Changes to a nanobody against a Bacillaceae monooxygenase family protein

Target, an antibiotic biosynthesis monooxygenase family protein from Bacillaceae: MYYHIAYGTKDFLQTLMKKYENEQGDFYLLEGHEDSVLLHKTSNETLFESGHTYEVIEESGGFEGANFIVFNNIPVSSEGRPVFEDRFKQRAGLVEKEPGCAGLLILRPKDTETYIISSMWVDERDFEAWKESKSYEKAHKGKGTSEGLPQTIFTGKPFLRSFHLEQKAEK

Starting nanobody, numbered sequentially rather than by an antibody scheme: QVQLQESGGGLVQAGGSLRLSCAASGNVSIIIGMGWYRQAPGKEREFVAGILFDITSYADSVKGRFTISRDNAKNTVYLQMNSLKPEDTAVYYCAALGIIIWMLYWGQGTQVTVSS

The two are predicted to dock like this:
């Protein structure tokens, strides 16, 4: 099962979603602050002229009831992939134990080095409440998250993107 | 939620040893790395030692004197501090790296004081 991801403005991606309205699979349009994304969940090859393809290695819950989506983008070397993925084999059911979390999605890149760890939330306030539960640690004014921890399996700095679910078409 | 609890700090003479412990509790399944940071009065918090997946790293100032180890069954990391110097005096903070967002969880800290 794949997630094919196209990137662009909301208007452009809405035209793609209409263009492919008769195609099989689930489509999700996610609106971000900078860029938006169109996800196509299918077992078929990509319909998109550009973008990236991801293989689903873990999916817990889903987009049902979700309105706020966070992507944690983690560049991992080819040599580091087995070590990175082994961590998750022992941790099934990770995210459904958090209030307001609708799901977790772990995506292996097929054409890049960057994994996507996606958390799916009922709404943005649930994600913010989860983040705020860590406010005690923020008061310690520690420098650089992960700074100094061994980073040898990562080929770049991880980064977050967040989105609101704008439109969906499930077939 | 993840909570971190440090223990093992105290007062020790120069040349002595201490062993710090940090136990993680709550949703520990999202933790991919753990380590130690320290903050001396008037200074910025600095990295001391850490484990990410089975790979360890140390600050240059503690290499050969400090050893980090982990007990996965207890979700606990340890910092064995040998040949302590007065400049090692600081509050030592346990930290854990989460996978959902790329941020550290922090403990409350434990004081280590090394007298001359």
């Amino acid at each position: 099962m794949y997630y094919h991801i196209a990137y662009g403005t909301k208007d452009f991606l809405q035209t793609l979603m209409k263009k492919y309205e008769n195609e099989q699979g689930d489509f999700y349009l996610l609106e971000g602050h900078e860029d938006s994304v169109l996800l196509h969940k299918t077992s078929n090859e990509t319909l998109f002229e550009s973008g990236h393809t991801y293989e689903v290695i873990e999916e817990s819950g889903g987009f049902e009831g979700a309105n706020f989506i966070v992507f944690n983008n983690i560049p991992v070397s080819s040599e580091g992939r087995p070590v990175f993925e082994d961590r998750f084999k022992q941790r099934a059911g990770l995210v459904e134990k958090e209030p307001g979390c609708a799901g977790l999605l772990i995506l292996r890149p097929k054409d890049t080095e960057t994994y996507i760890i996606s958390s799916m939330w009922v709404d943005e306030r649930d994600f913010e409440a989860w983040k705020e539960s860590k406010s005690y640690e923020k008061a310690h004014k520690g420098k650089g998250t992960s700074e100094g921890l061994p980073q040898t399996i990562f080929t770049g700095k991880p980064f977050l993107r967040s989105f609101h679910l704008e439109q969906k078409a499930e077939k | 939620q993840v909570q971190l609890q440090e223990s093992g700090g105290g007062l020790v003479q120069a040349g002595g040893s201490l062993r710090l412990s940090c136990a993680a509790s709550g949703n520990v399944s999202i933790i991919i790395g753990m380590g130690w940071y320290r903050q001396a009065p008037g200074k910025e918090r600095e990295f001391v030692a850490g484990i990410l997946f089975d790979i360890t790293s140390y600050a240059d100032s503690v290499k050969g004197r400090f050893t980090i180890s982990r007990d996965n069954a207890k979700n606990t990391v340890y910092l064995q501090m040998n040949s302590l110097k007065p400049e090692d005096t600081a509050v030592y903070y346990c930290a854990a790296l989460g996978i959902i967002i790329w941020m550290l969880y922090w403990g409350q800290g434990t004081q280590v004081t090394v007298s001359s």

Every structure and effect reported here was computed, not measured.

Step 1. Ile99Tyr changed a CDR3 residue that lay against target Ile74, Phe84, Phe88 and Ile117 and hydrogen-bonded through its backbone to target Asn72. With this change engineered in, the target was predicted to find the binder about as tight a partner as before. Tyrosine kept the backbone bond and the contacts with Phe88 and Ile117, trading Ile74 and Phe84 for target Leu104. This hydrophobic patch seemed to accept a ring without rewarding it, and the starting design remained the running best.

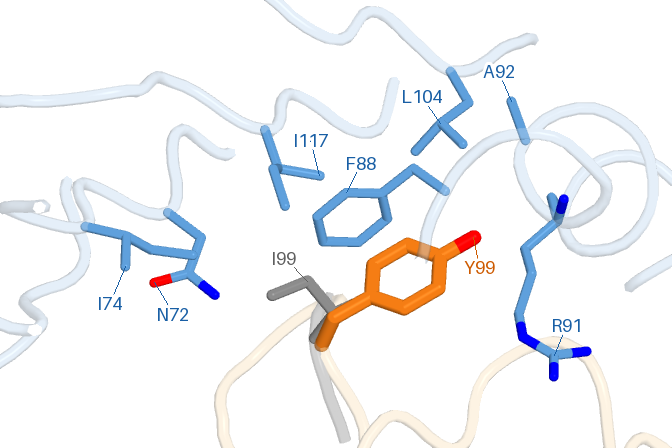
Ile99Tyr near target Asn72, Phe88, Leu104 and Ile117, with the old side chain gray, the new one orange and target residues blue. Only one of the repeated predictions is pictured each time, with dashes for its possible hydrogen bonds; the description keeps to bonds found in a majority of the models.

Step 2. Thr56Ile changed a CDR2 residue that only grazed target Pro150. According to the model, binding was essentially unaffected. Isoleucine reached Pro150 just as faintly, so its extra hydrophobic surface probably had little to cover. Thr56 was retained.

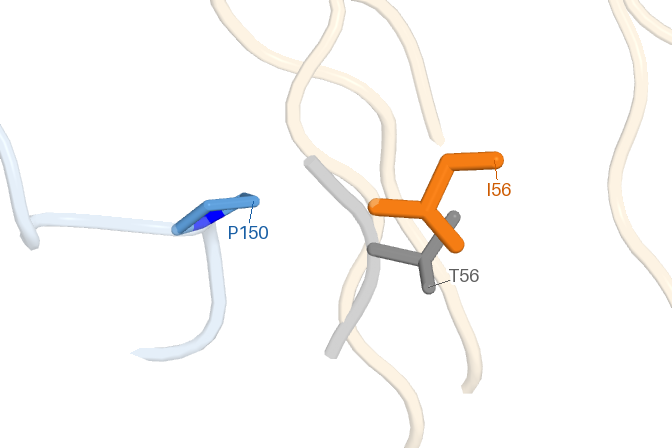
Thr56Ile beside target Pro150.

Step 3. Gly50Tyr in CDR2 was paired with Met103Leu in CDR3. Gly50 had brushed target Leu149 and Pro150, and Met103 had brushed target Lys134. Applied to this binder, the pair was predicted to be detrimental to binding. The variant could not be placed reliably on the target, so no new contacts could be read. A large ring in place of glycine may have caused crowding, but the two effects were not separated. Both changes were dropped.

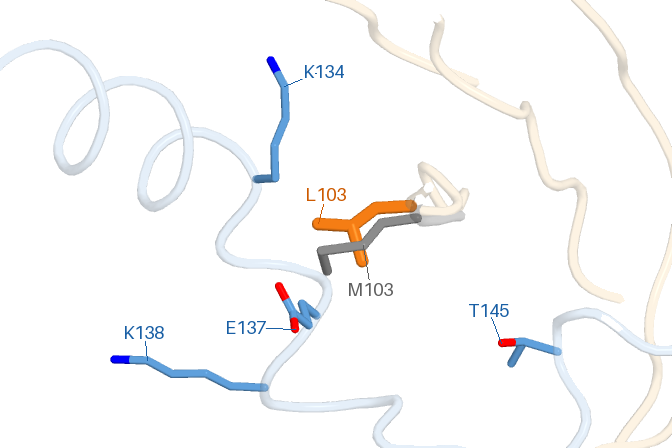
Met103Leu with target Lys134, Glu137, Lys138 and Thr145.

Step 4. Ser29Phe changed a CDR1 residue that rested on target Arg91. Carrying it, the modelled complex appeared more stable than the running best. Phenylalanine kept Arg91, added target Leu94 and made a backbone hydrogen bond to target Arg87, although binder Ile100 lost target Val95. The ring likely buried nonpolar surface that serine was too small to cover. This design became the running best.

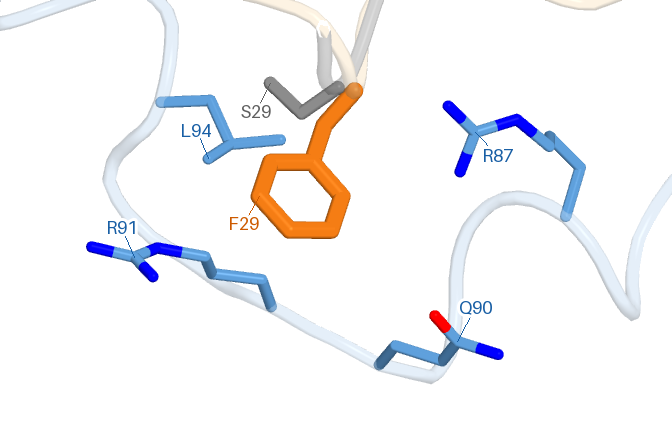
Ser29Phe among target Arg87, Gln90, Arg91 and Leu94.

Step 5. Phe53Glu in CDR2 came with Met103Pro. Phe53 had nestled among target Val83, Phe84, Arg87, Ile153 and Phe154, whereas Met103 had no consistent contact. In comparison to the running best, the variant showed a large loss of predicted affinity. Its position on the target was too uncertain to interpret. Burying a carboxylate in a mostly hydrophobic patch could have been costly, as could constraining CDR3 with proline. Neither change was kept.

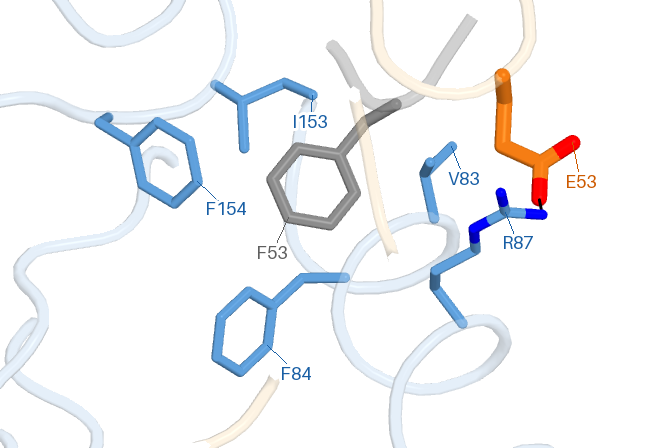
Phe53Glu with target Val83, Phe84, Arg87, Ile153 and Phe154.

Step 6. Ile55Val shortened a CDR2 side chain that leaned on target Pro150. Given this change, the target was expected to hold the binder about as tightly as before. Valine still met Pro150, and binder Tyr37 picked up a hydrogen bond to the backbone of target Glu147. The missing carbon was apparently unnecessary for the proline contact. The running best stood.

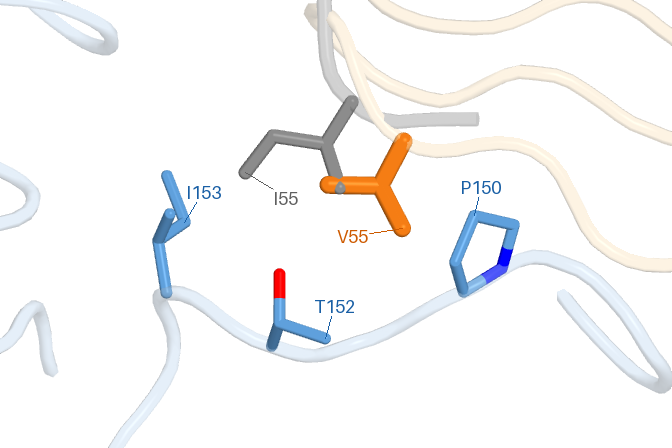
Ile55Val near target Pro150, Thr152 and Ile153.

Step 7. Ile30Phe in CDR1 was combined with Ile55Arg. Ile30 had lightly touched target Val95 and Trp130, and Ile55 had rested on target Pro150. According to the model, the pair increased binding. Phe30 only skimmed target Arg87 and Val95, while Arg55 stayed on Pro150, presumably through its hydrocarbon stem. Binder Ile99 lost target Phe84, and binder Trp102 lost a hydrogen bond to target Ser146. These contacts did not explain the gain, and neither change could be credited alone. Both entered the running best.

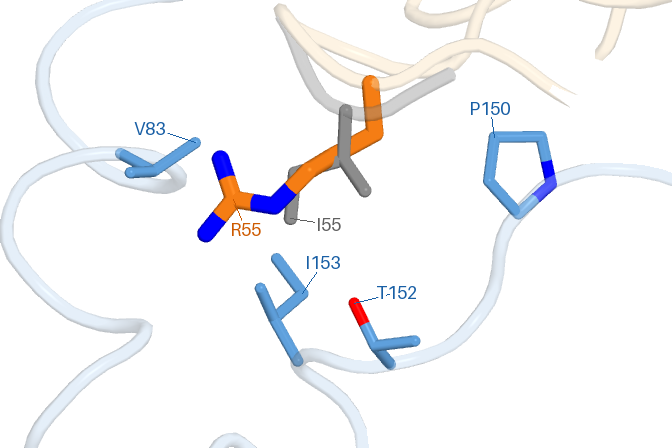
Ile55Arg near target Val83, Pro150, Thr152 and Ile153.

Step 8. Phe29Leu and Ile31Pro were made together in CDR1. By now Phe29 lay against target Phe88, Arg91, Leu104 and Ile106, and both old residues made backbone hydrogen bonds to target Arg87. The pair was predicted to be detrimental to binding. Pro31 kept its bond, but Leu29 held no lasting contact. Binder Val28 lost its backbone bond to Arg87, and binder Arg70 came close to that same positive side chain. Losing the ring was a plausible cause, though proline may also have reshaped the loop. The pair was discarded.

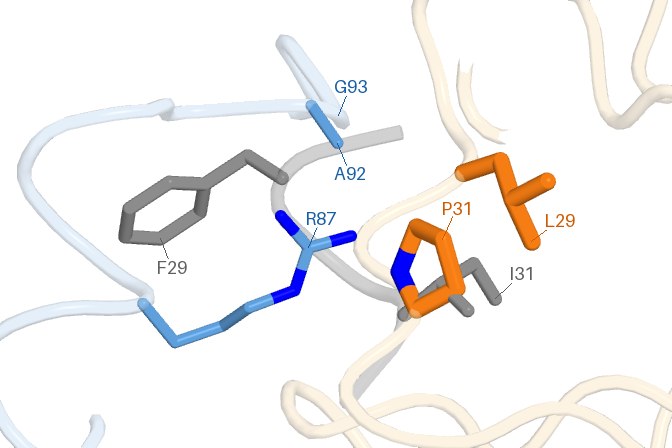
Phe29Leu and Ile31Pro near target Arg87, Ala92 and Gly93, with the old binder laid onto the new pose.

Step 9. Ser57Arg in CDR2 accompanied Ile99Gly. Ser57 had touched target Pro150 and hydrogen-bonded to the backbone of target Gly148. Ile99 had contacted target Ile74, Phe88 and Ile117, with its backbone bonded to target Asn72. Carrying both changes, the modelled complex appeared far less stable than the running best. No dependable binding geometry emerged. Glycine may have emptied a hydrophobic site that isoleucine and tyrosine had both filled, or arginine may have been too long for the place of serine. Neither was carried forward.

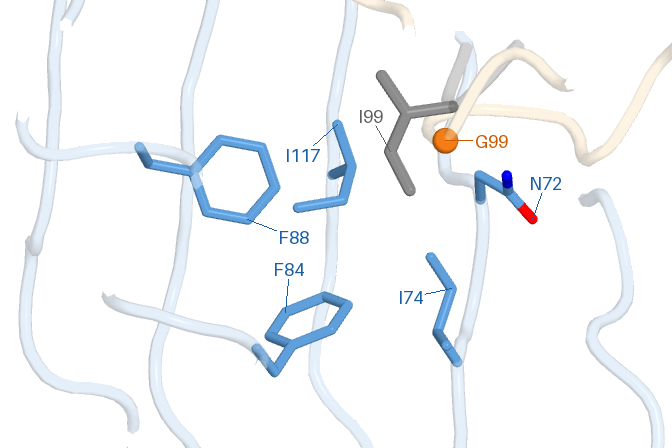
Ile99Gly with target Asn72, Ile74, Phe84, Phe88 and Ile117, the variant laid onto the earlier design's pose.

Step 10. Gly50Gln added a side chain where the binder just reached target Leu149 and Pro150. In comparison to the running best, the variant showed a loss of predicted affinity. Glutamine made only glancing contact with those two residues and target Gly148. Binder Val28 and Phe29 lost their backbone bonds to target Arg87, Phe29 left target Ile106, and binder Arg70 approached the like charge of Arg87. Added bulk here may have shifted the binder, which would also fit the tyrosine variant of step 3. Gly50 was retained.

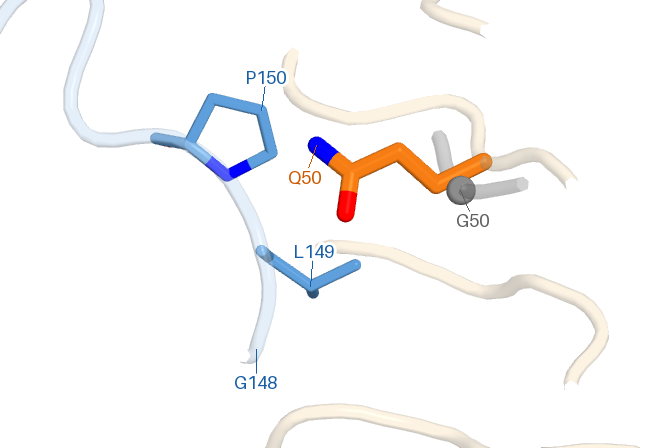
Gly50Gln beside target Gly148, Leu149 and Pro150.

Step 11. Ile32Val trimmed a CDR1 residue in marginal contact with target Arg87. With valine engineered in, the target was predicted to find the binder an essentially unchanged partner. Val32 settled against target Phe88, suggesting that either branched hydrophobic side chain suited this spot. The running best kept Ile32.

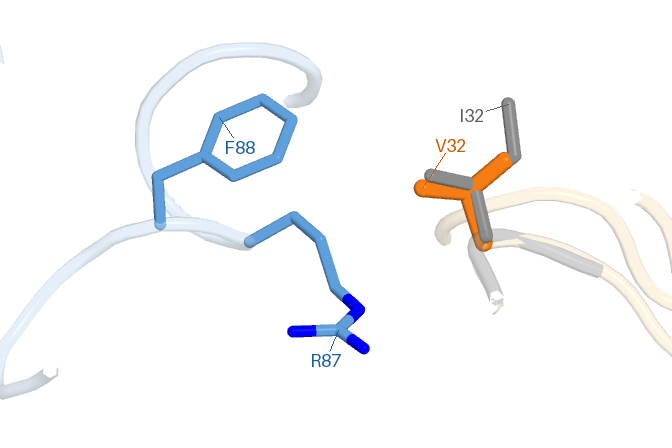
Ile32Val near target Arg87 and Phe88.

Step 12. Phe29Thr replaced the residue that contacted target Phe88, Arg91, Leu104 and Ile106 and bonded through its backbone to target Arg87. According to the model, it decreased binding. Threonine retained only Arg91, much like the original serine, and binder Tyr37 lost a hydrogen bond to the backbone of target Thr145. Together with the serine and leucine variants, this suggested that a large ring was needed to reach the hydrophobic residues. Phe29 stayed.

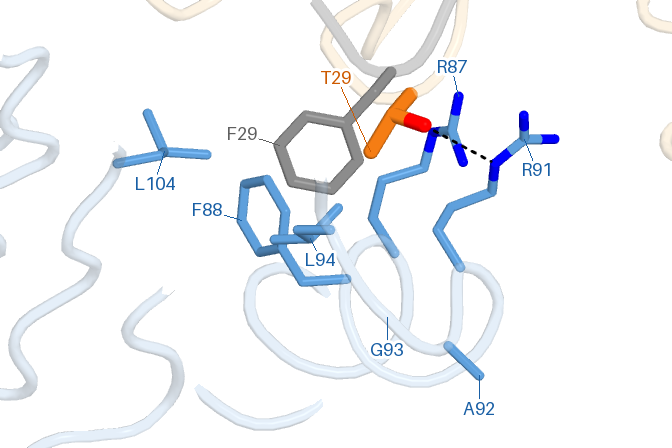
Phe29Thr with target Arg87, Phe88, Arg91, Leu94 and Leu104.

Step 13. Leu52Gly in CDR2 was paired with Tyr105Trp in CDR3. Leu52 had covered target Pro150, Gln151 and Phe154, while Tyr105 had grazed target Trp130. Applied together, the changes were predicted to be detrimental to binding. Trp105 lay against target Trp130 and Lys134, but Gly52 kept only a faint contact with Pro150. Among other shifts, binder Ser57 left Pro150 and binder Phe29 lost its bond to target Arg87. Uncovering the target loop may have outweighed the added aromatic contact, though neither change was tested alone. Both were dropped.

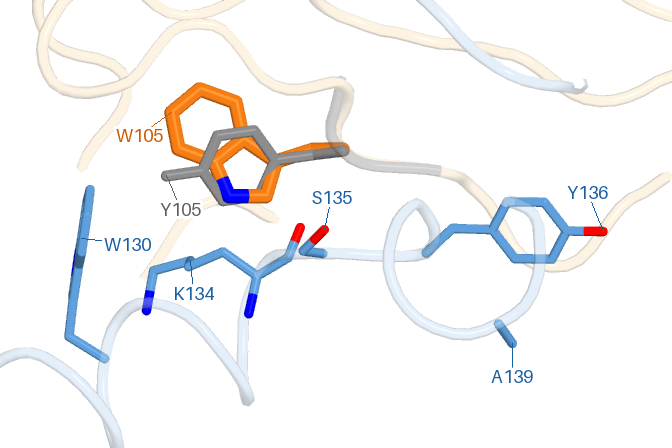
Tyr105Trp near target Trp130, Lys134 and Tyr136.

Step 14. Tyr105Arg changed the same CDR3 residue, with its slight contact with target Trp130. Carrying it, the modelled complex appeared about as stable as the running best. Arginine hydrogen-bonded to the backbone of target Ser133. Elsewhere, binder Ile99 regained target Phe84 while binder Phe29 lost target Ile106, and a few hydrogen bonds were exchanged. An aromatic side chain seemed dispensable here, but the change was not adopted.

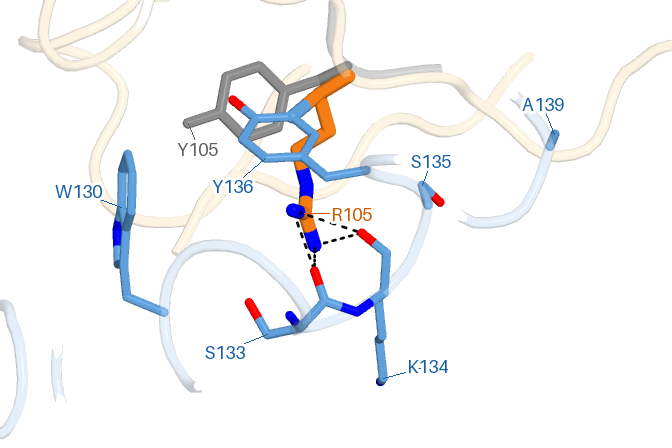
Tyr105Arg near target Trp130, Ser133, Lys134 and Tyr136.

Step 15. Met103Gly removed a CDR3 side chain that had no persistent contact with the target. In comparison to the running best, the variant showed a gain in predicted affinity. Gly103 just reached target Glu137, and binder Gln1 gained both packing and a hydrogen bond to the backbone of target Trp130. Less bulk or more backbone freedom may have let the binder settle better, consistent with the poorer variants carrying leucine or proline here, although each had a second change. This design became the running best.

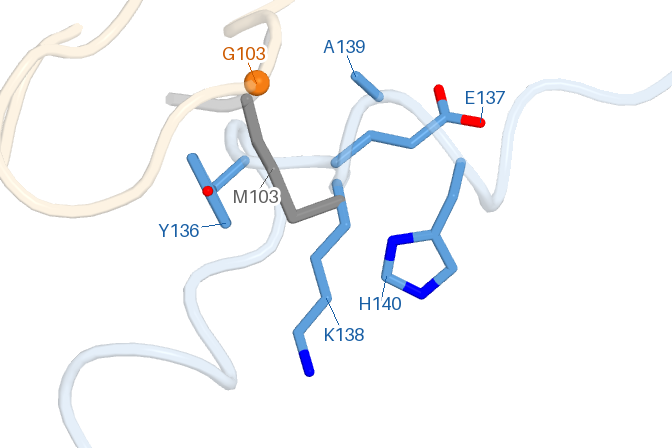
Met103Gly beside target Tyr136, Glu137 and His140.

Step 16. Phe53Gly was combined with Ile101Thr in CDR3. Phe53 had sat among target Val83, Phe84, Arg87, Ile153 and Phe154, and Ile101 against target Phe127, Trp130 and Lys131. With both engineered in, the target was predicted to find the binder a tighter partner. Gly53 merely brushed Val83. Thr101 kept Phe127 and Lys131, added target Leu160 and hydrogen-bonded to target Lys134. Binder Phe29 reached target Glu58 but lost its bond to Arg87, and binder Phe30 reached target Leu104.

Threonine may have suited a site mixing nonpolar groups with lysines, or removing the ring may have let CDR1 reposition. The credit could not be divided, but Phe53 was evidently dispensable in this pairing, so loss of its ring alone was an unlikely explanation for step 5. Both changes joined the running best.

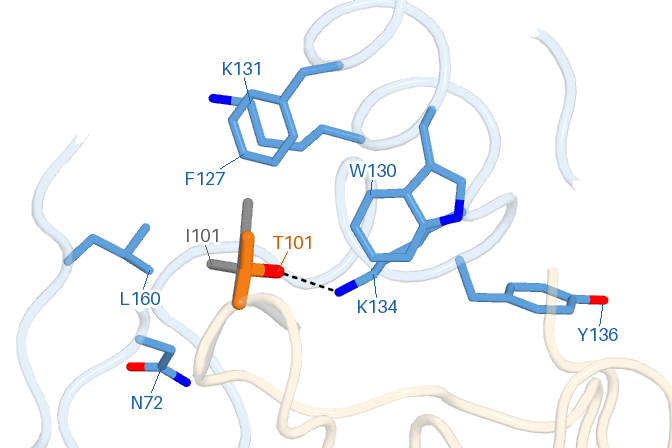
Ile101Thr among target Phe127, Trp130, Lys131, Lys134 and Leu160.

Step 17. Thr56Ser came with Trp102Phe in CDR3. Thr56 had skimmed target Pro150, and Trp102 had lain against target Ile74, Phe154 and Pro158. According to the model, the pair decreased binding. Both new residues kept the same partners, while binder Phe30 lost target Leu104 and binder Thr101 gained target Trp130. The contacts gave no clear explanation. Since position 56 had tolerated isoleucine, poorer filling by the smaller ring at 102 was the likelier cause, though unproven. Neither change was kept.

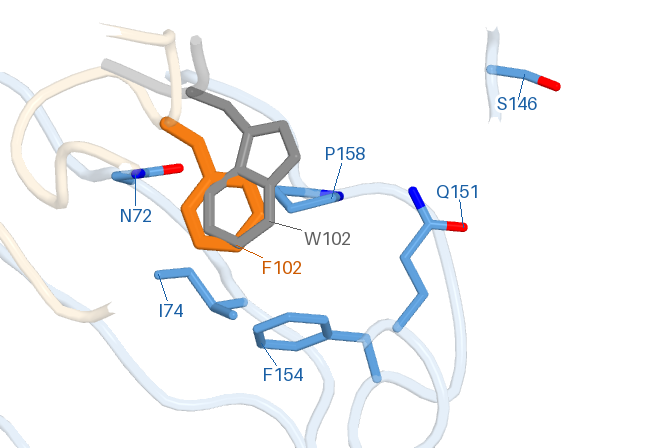
Trp102Phe with target Ile74, Phe154 and Pro158.

The best design overall came from step 16 and carried Ser29Phe, Ile30Phe, Phe53Gly, Ile55Arg, Ile101Thr and Met103Gly. Its interface was modelled with confidence, and it was predicted to bind far better than the starting design.

Final sequence: QVQLQESGGGLVQAGGSLRLSCAASGNVFFIIGMGWYRQAPGKEREFVAGILGDRTSYADSVKGRFTISRDNAKNTVYLQMNSLKPEDTAVYYCAALGIITWGLYWGQGTQVTVSS

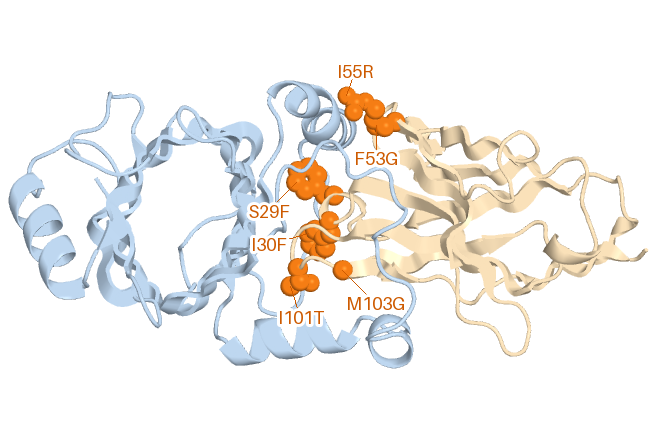
The whole final complex, with the target pale blue, the binder pale orange and side chains that differ from the start as orange spheres.

Against this target, the predictions favored hydrophobic contacts from CDR1 and CDR3, edged by hydrogen bonds. The clearest preference was for phenylalanine at binder position 29, against target Phe88, Arg91, Val95, Leu104 and Ile106. Position 99 accepted isoleucine or tyrosine against target Phe88 and Ile117, with its backbone bonded to target Asn72. Less certainly, because they were changed only in pairs, the favored residues included Phe30 on target Leu104 and Trp130, Thr101 by target Phe127 and Lys134, Trp102 on target Ile74, Phe154 and Pro158, and Leu52 on target Phe154. The backbones of binder Val28 and Ile31 bonded to target Arg87, and binder Arg70 formed a salt bridge with target Asp86.

Glycine was favored at binder positions 50 and 103 and, alongside Thr101, at 53. Positions 32, 55, 56 and 105 tolerated the single changes tried. The predictions argued against small polar residues at 29 and added bulk at 50. They also disfavored the pairs that put leucine at 29 with proline at 31, glutamate at 53 with proline at 103, or stripped side-chain bulk from 52, 99 or 102.